# Designing a nanobody against deoxycytidine triphosphate deaminase

The target is deoxycytidine triphosphate deaminase from Leotiomyceta.

Target sequence: MTLPGHALVSRKIINGLVSPSLQVQLFGVDLTLERVLTWTSAGTVDLDNSPPPTNLPPGSYLVEFNETVSVPLDVMGQLFVRSSLFRSGALLSAGVMDAGYTGAVGAMLQVVNPAGLRVYWEARLGQFVFHQMSEPVEGYDGVYQGSTRVG

Starting nanobody, numbered sequentially along the chain: QVQLVETGGGLVQAGGSLRLSCVASGGTFRIRKMGWFRQAPGKERDFVAGIYWSDGGTYYQDSVKGRFTISRDNAKNTVYLQMNSLKPEDTAVYYCKARLEDPNNPNNREDVWGRGTLVTVSS

The predicted pose of the binder on its target:
């Protein structure tokens, strides 16, 4: 069963919304851009963490969101690209949001539009959707638990 | 509870300069980022510039890029906006915003706004 967007906020599954009236949707919550990061070497996050220009050339970027999560043991999440973003020639890719995870949220932004992509401070890039699982699980205990930053 | 106080607004002729300051004080907090927004009469509040506290990375609205510089003083919990080559179109109330987190519970993040400071650029 997919949780309605208002329940994600009232149950404190998603926290730190910038503008709840704009972000809370019927089936999920929109996430807002905080930082855009670039890789400086193979397989590592850009340690300089200098944000790129607001007009992103074609390429792949790691994005951090303003919002954080605290996922119950019987719930898992998925991040979907917003329609306006893929209509602008960009993709948003993320892993499953694990039951029991608490911390920062990130995704990969792929700008495939040859003219680039214009991004704004706190732009809504994706919508988080959460699903009730048939039973609780032993929660996430990986290396990212409690992280305050993606990169 | 945390308060943001802006200073440095005023009246200036086109082509002139102003420096805005915003100090965060009160309560227990860690600054994640701070920024400046502006609201011209009859308009919505628009982003001007932002700075990340951890690494000092900066972000600018296109219309101010090259003219405005955001900077910070970590020790004083202060953000600055140096505004050069001012134009009448820059006339607005300028607001400071901070995104804060609780050091003991980093998932508890919130935005705090200042009262604003008026900048008037005459032609």
């Amino acid at each position: 069963m997919t949780l309605p967007g208002h329940a994600l906020v009232s149950r404190k599954i998603i926290n730190g919304l910038v503008s709840p009236s704009l972000q809370v949707q019927l089936f999920g919550v929109d996430l807002t851009l905080e930082r855009v990061l670039t890789w400086t070497s193979a397989g590592t996050v850009d340690l300089d963490n200098s944000p790129p220009p607001t007009n992103l050339p074609p390429g792949s970027y790691l994005v951090e969101f303003n919002e954080t999560v605290s996922v119950p043991l019987d719930v898992m999440g998925q991040l979907f690209v917003r329609s306006s973003l893929f209509r602008s020639g960009a993709l948003l890719s993320a892993g499953v949001m694990d039951a029991g995870y608490t911390g920062a949220v990130g995704a990969m932004l792929q700008v495939v539009n040859p003219a680039g992509l214009r991004v704004y401070w706190e732009a809504r890039l994706g919508q988080f959707v959460f699903h009730q699982m048939s039973e609780p699980v032993e929660g996430y205990d990986g290396v990212y638990q409690g992280s305050t930053r993606v990169g | 509870q945390v308060q943001l106080v802006e200073t440095g607004g005023g009246l200036v002729q086109a082509g002139g300069s102003l420096r805005l300051s915003c100090v965060a004080s009160g309560g227990t907090f860690r600054i994640r980022k701070m920024g400046w927004f502006r609201q011209a009469p009859g308009k919505e509040r628009d982003f001007v510039a932002g700075i990340y506290w951890s690494d000092g990375g900066t972000y600018y609205q296109d219309s101010v890029k090259g003219r405005f510089t955001i900077s910070r003083d970590n020790a004083k919990n202060t953000v600055y906006l140096q505004m050069n080559s001012l134009k009448p179109e820059d006339t607005a109330v300028y607001y400071c915003k901070a995104r804060l987190e609780d050091p003991n519970n980093p998932n508890n993040r919130e935005d705090v706004w200042g009262r604003g400071t008026l900048v008037t650029v005459s032609s």

All structures and effects here are computed predictions, not measurements.

## R to L at position 99

Can leucine replace this CDR3 arginine?

Prediction: The variant is predicted to bind more weakly. In the parent, R99 hydrogen-bonds to the backbone of target G16 and N66, which leucine's side chain cannot do. The variant has no reliable pose, so its contacts are unknown.

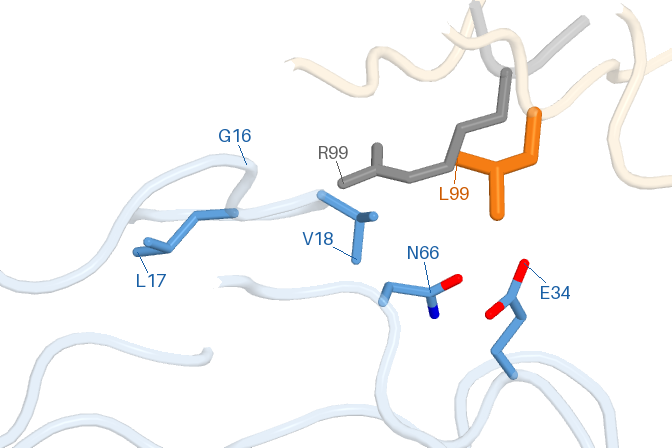
R to L at position 99, with the old side chain gray, the new one orange, and target residues including G16 and N66 blue. Throughout, dashed lines are the polar contacts of just the one model drawn; only those that persist from model to model count as bonds in the text.

## R to L at position 32

What does the same substitution do in CDR1?

Prediction: It is expected to hurt badly. R32 forms a salt bridge with target E34, and losing that charge pair is a plausible cause, though the variant cannot be placed with confidence.

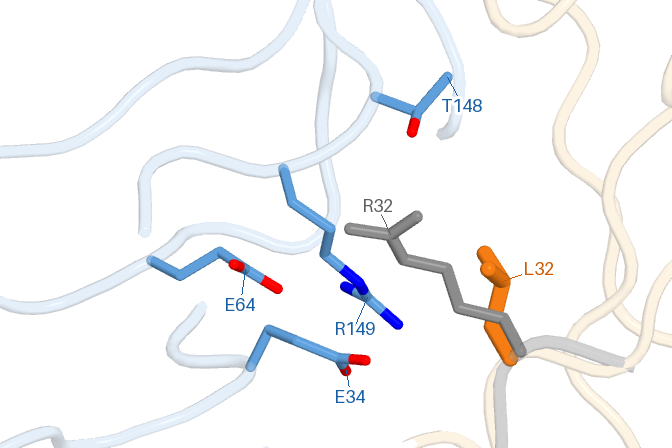
R to L at position 32, near target E34 and E64.

## R to G at position 99

What if this side chain is removed altogether?

Prediction: Binding is predicted to weaken. Glycine makes no lasting contact where arginine held target G16 and N66. The binder's R32 picks up a hydrogen bond to target N66, apparently too little to compensate.

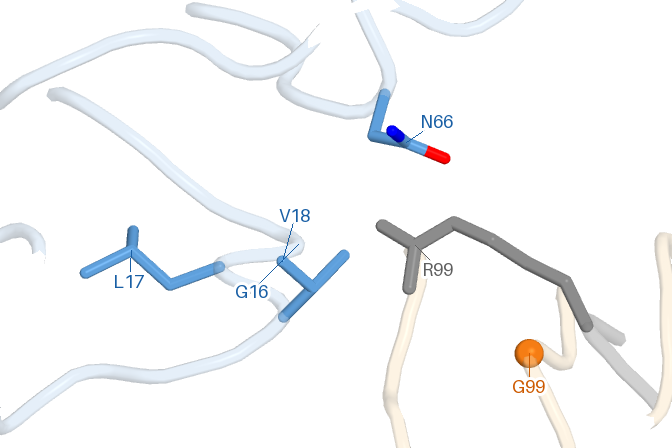
R to G at position 99, near target G16 and N66.

## K to D at position 97

How does a charge reversal in CDR3 fare?

Prediction: It is predicted to impair binding. K97 pairs with target E122, which would tend to repel aspartate. The binder's R99 takes over that salt bridge but loses its packing on target G16 and its bond to the N66 backbone.

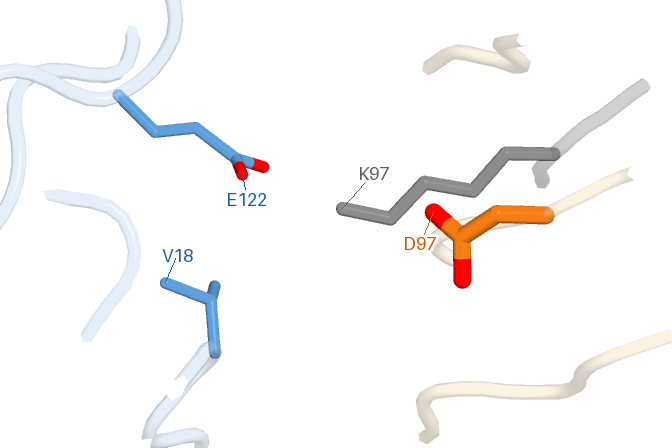
K to D at position 97, near target V18 and E122.

## R to Q at position 109

Can a neutral polar residue do this CDR3 arginine's job?

Prediction: The substitution is expected to hurt. R109 hydrogen-bonds to the backbone of target N66 and T148 and rests on T68. Glutamine, being shorter, only grazes the surface, and the binder's K33 switches its salt bridge from target E122 to E34.

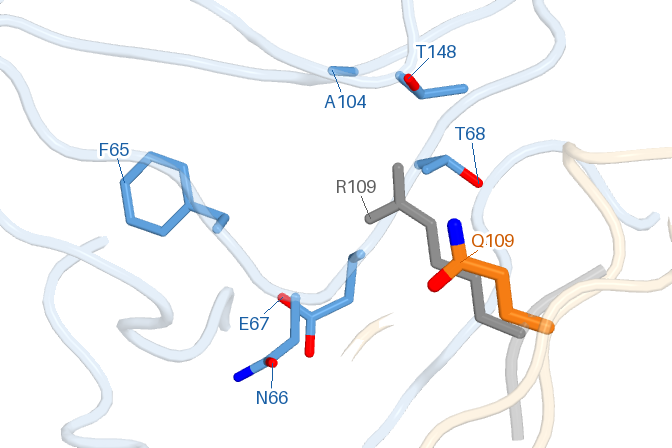
R to Q at position 109, near target N66, T68 and T148.

## R to Y at position 32 and G to L at position 50

What happens with an aromatic ring in CDR1 and more bulk in CDR2?

Prediction: The variant is predicted to bind much more weakly. Tyrosine cannot keep the salt bridge to target E34, and leucine might crowd target W121, which G50 just brushes. With paired substitutions and no trustworthy pose, the cause stays open.

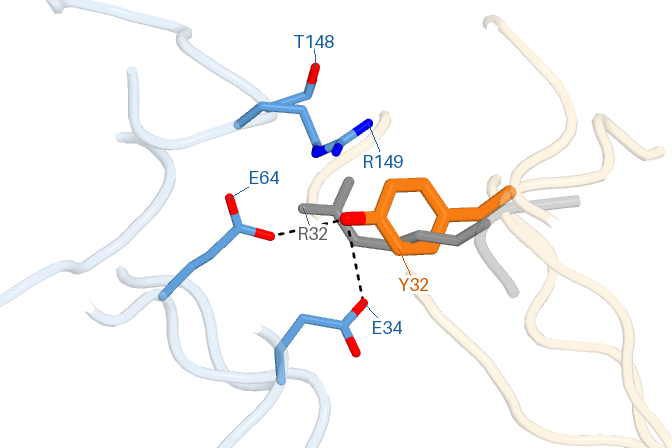
R to Y at position 32, near target E34 and E64.

## N to L at position 107

Does a hydrophobic side chain suit this part of CDR3?

Prediction: It is predicted to strengthen binding. N107 lies against target T68 and bonds to it through the backbone. Leucine loses that bond but spreads across target T68, T102, G103 and T148, where threonine methyl groups and exposed backbone probably favor nonpolar packing. This variant becomes the parent.

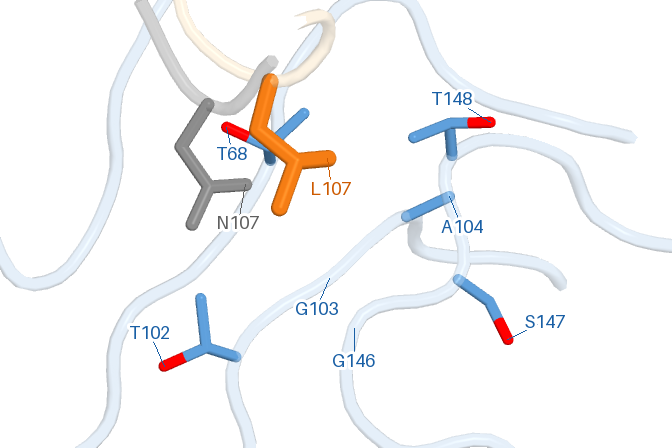
N to L at position 107, near target T68, T102, G103 and T148.

## Y to L at position 52

What comes of trading a CDR2 ring for a smaller, branched side chain?

Prediction: The variant is predicted to bind much more tightly. Y52 hydrogen-bonds to the backbone of target E34 and packs on E34, P51, P52 and W121. Leucine gives up the bond and the prolines, settling against target E34, R35 and W121.

Meanwhile, the binder's R99 and R109 gain bonds to the backbone of target L17 and N66, respectively. The smaller residue may let the whole nanobody seat better. L52 is carried forward.

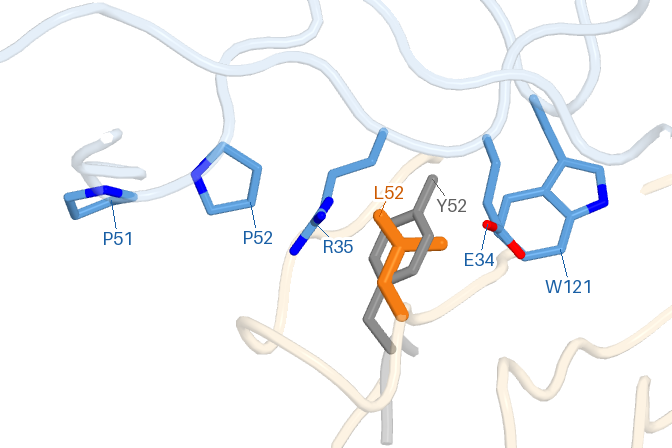
Y to L at position 52, near target E34, R35 and W121.

## P to I at position 106

How does isoleucine fare next to L107?

Prediction: Weaker binding is predicted. Isoleucine keeps proline's contact with target T148 and adds G146, but the binder's L107 slips off target T68 and G103, and its L52 leaves W121. Proline's rigidity may hold the loop in position.

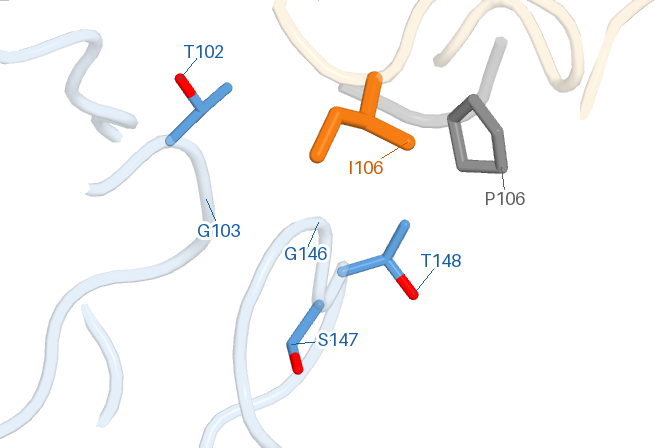
P to I at position 106, near target G146 and T148.

## K to Q at position 33

Does this CDR1 position need its charge?

Prediction: The substitution is predicted to impair binding. Glutamine still packs on target W121, but lysine's salt bridge to E122 and hydrogen bond to N66 disappear. The binder's K97 pairs with E122 instead, seemingly an incomplete replacement.

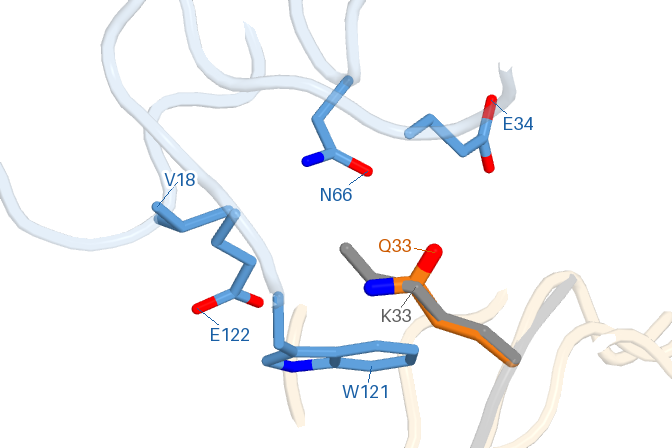
K to Q at position 33, near target N66, W121 and E122.

## R to K at positions 99 and 109

Is positive charge enough at these CDR3 sites?

Prediction: The pair is expected to hurt greatly. K99 loses arginine's bonds to the backbone of target G16, L17 and N66. K109 still bonds to target N66 but lets go of T148 and T68. Arginine's broad guanidinium group can probably bridge backbone oxygens that lysine's amine cannot, though neither substitution is tested alone.

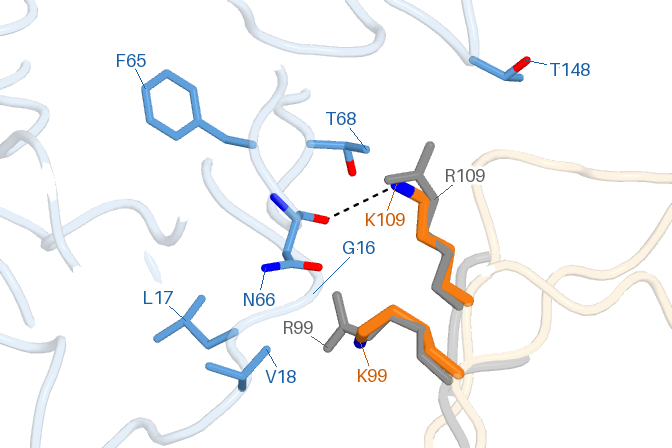
R to K at positions 99 and 109, near target G16, L17, N66 and T148.

## R to L at position 99, alongside L52 and L107

Does leucine behave differently here in the current parent?

Prediction: Binding is predicted to weaken sharply. L99 rests on target N66, but the bonds to the G16, L17 and N66 backbone are gone. As with the other replacements here, that points to a need for arginine's reach and hydrogen-bond donors.

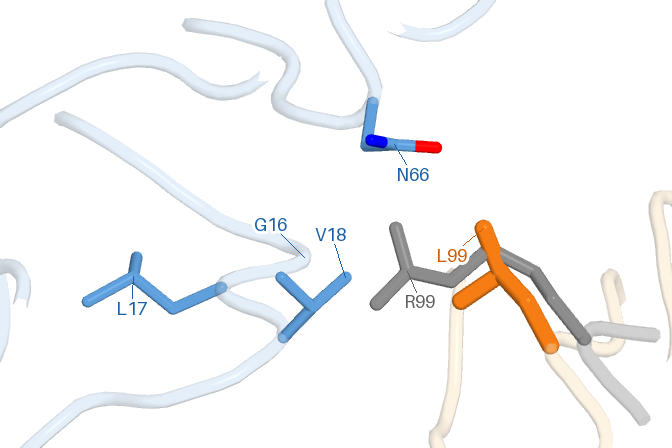
R to L at position 99, near target G16, L17 and N66.

## D to N at position 55 and G to S at position 57

What do these modest CDR2 changes do?

Prediction: Together they are predicted to improve binding. In the parent, D55 only skims target R35 and G57 has no stable contact. N55 packs on target N49 and P51 and bonds to the N49 backbone, plausibly because an amide can donate a hydrogen bond where a carboxylate cannot.

S57 lightly touches target P51, and the binder's S54 gains a backbone bond to N49. Neither substitution can be credited alone, and both enter the parent.

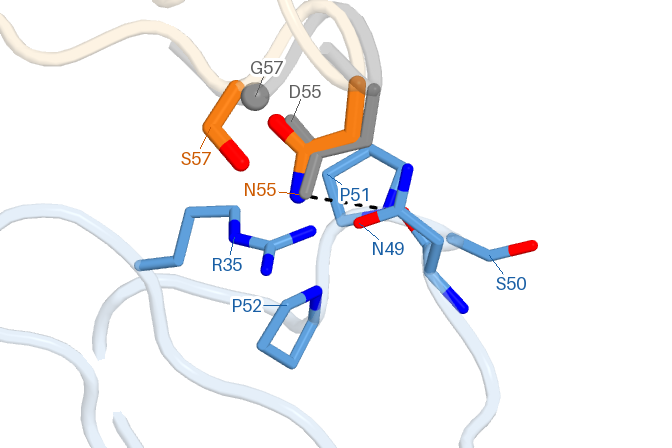
D to N at position 55 and G to S at position 57, near target R35, N49 and P51.

## L to Y at position 52 and L to N at position 107

What if the starting residues return at these sites?

Prediction: Much weaker binding is expected. Y52 regains its bond to the target E34 backbone but leaves R35. N107 regains its bond to target T68 but leaves T102 and T148. This fits the individual substitutions, where nonpolar fit seems to outweigh those hydrogen bonds.

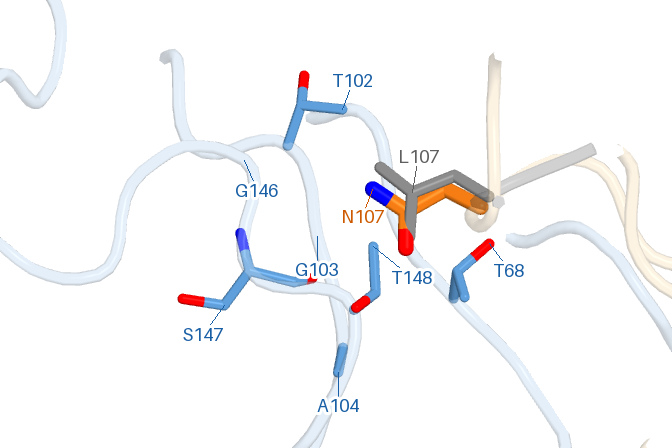
L to N at position 107, near target T68, T102 and T148.

## R to K at position 32 and Y to L at position 59

Can smaller side chains serve at these CDR1 and CDR2 positions?

Prediction: The variant is predicted to bind far more weakly. K32 preserves the salt bridge to target E34. L59 stays on target Y120 and W121 but loses T54 and V119, while the binder's S54 and N55 detach from N49. Lost CDR2 contact may matter, but the substitutions are not separated.

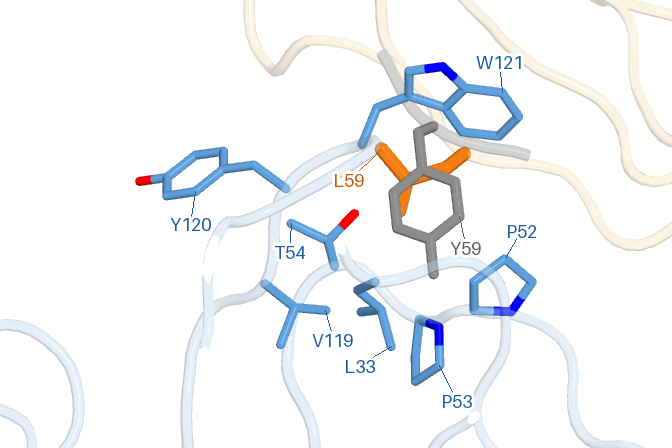
Y to L at position 59, near target T54, V119, Y120 and W121.

## G to N at position 50 and S to G at position 57

What follows from shifting where CDR2 has a glycine?

Prediction: The pair is predicted to impair binding severely. N50, like glycine, only brushes target W121, and G57 loses a light touch on P51. These small differences explain little. The loop may shift, since the binder's L52, S54 and N55 lose contacts with target E34, N49 and P51, respectively. The parent stays.

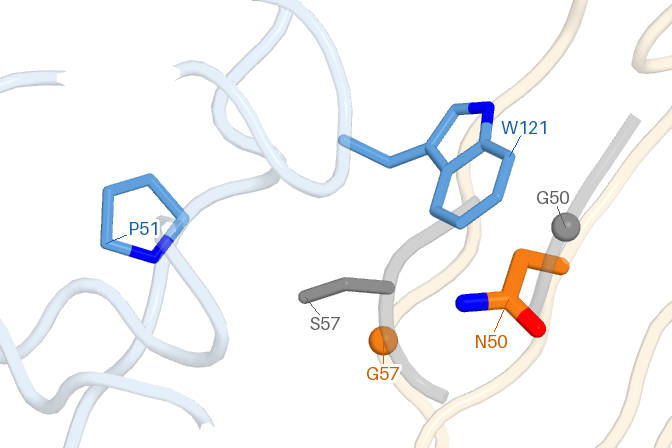
G to N at position 50 and S to G at position 57, near target P51 and W121.

## The resulting design

The best design carries L52, N55, S57 and L107. It has a confidently modelled interface and is predicted to bind much more tightly than the starting nanobody.

Final sequence: QVQLVETGGGLVQAGGSLRLSCVASGGTFRIRKMGWFRQAPGKERDFVAGILWSNGSTYYQDSVKGRFTISRDNAKNTVYLQMNSLKPEDTAVYYCKARLEDPNNPLNREDVWGRGTLVTVSS

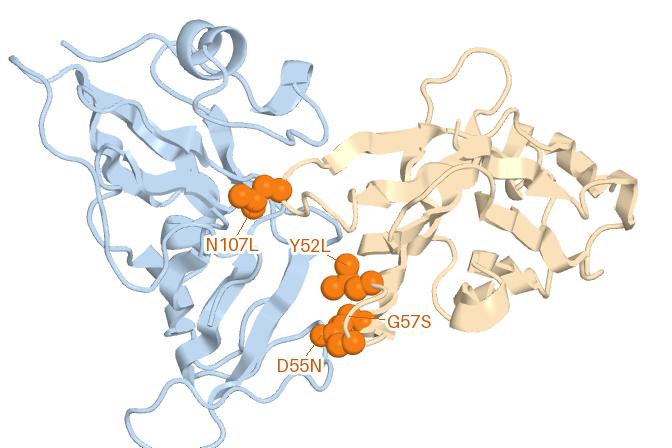
The final complex, with the target pale blue, the binder pale orange and side chains that differ from the start as orange spheres.

## What this target wants from a binder

The predictions favor arginine at binder positions 99 and 109, bonding to the target backbone around G16, L17, N66 and T148. They also favor positive charge at 32 and 33, facing target E34 and E122.

For packing, they favor leucine at 52, against target E34, R35 and W121, and at 107, across the threonine-rich patch, with proline beside it at 106. N55 and S57 are favored as a pair near target N49 and P51. Y59 and G50 look worth keeping, although both are changed only in combination.

The predictions argue against shortening or neutralizing the CDR3 arginines, placing an acid at 97 near target E122, and giving up leucine's packing at 52 or 107 to recover a hydrogen bond.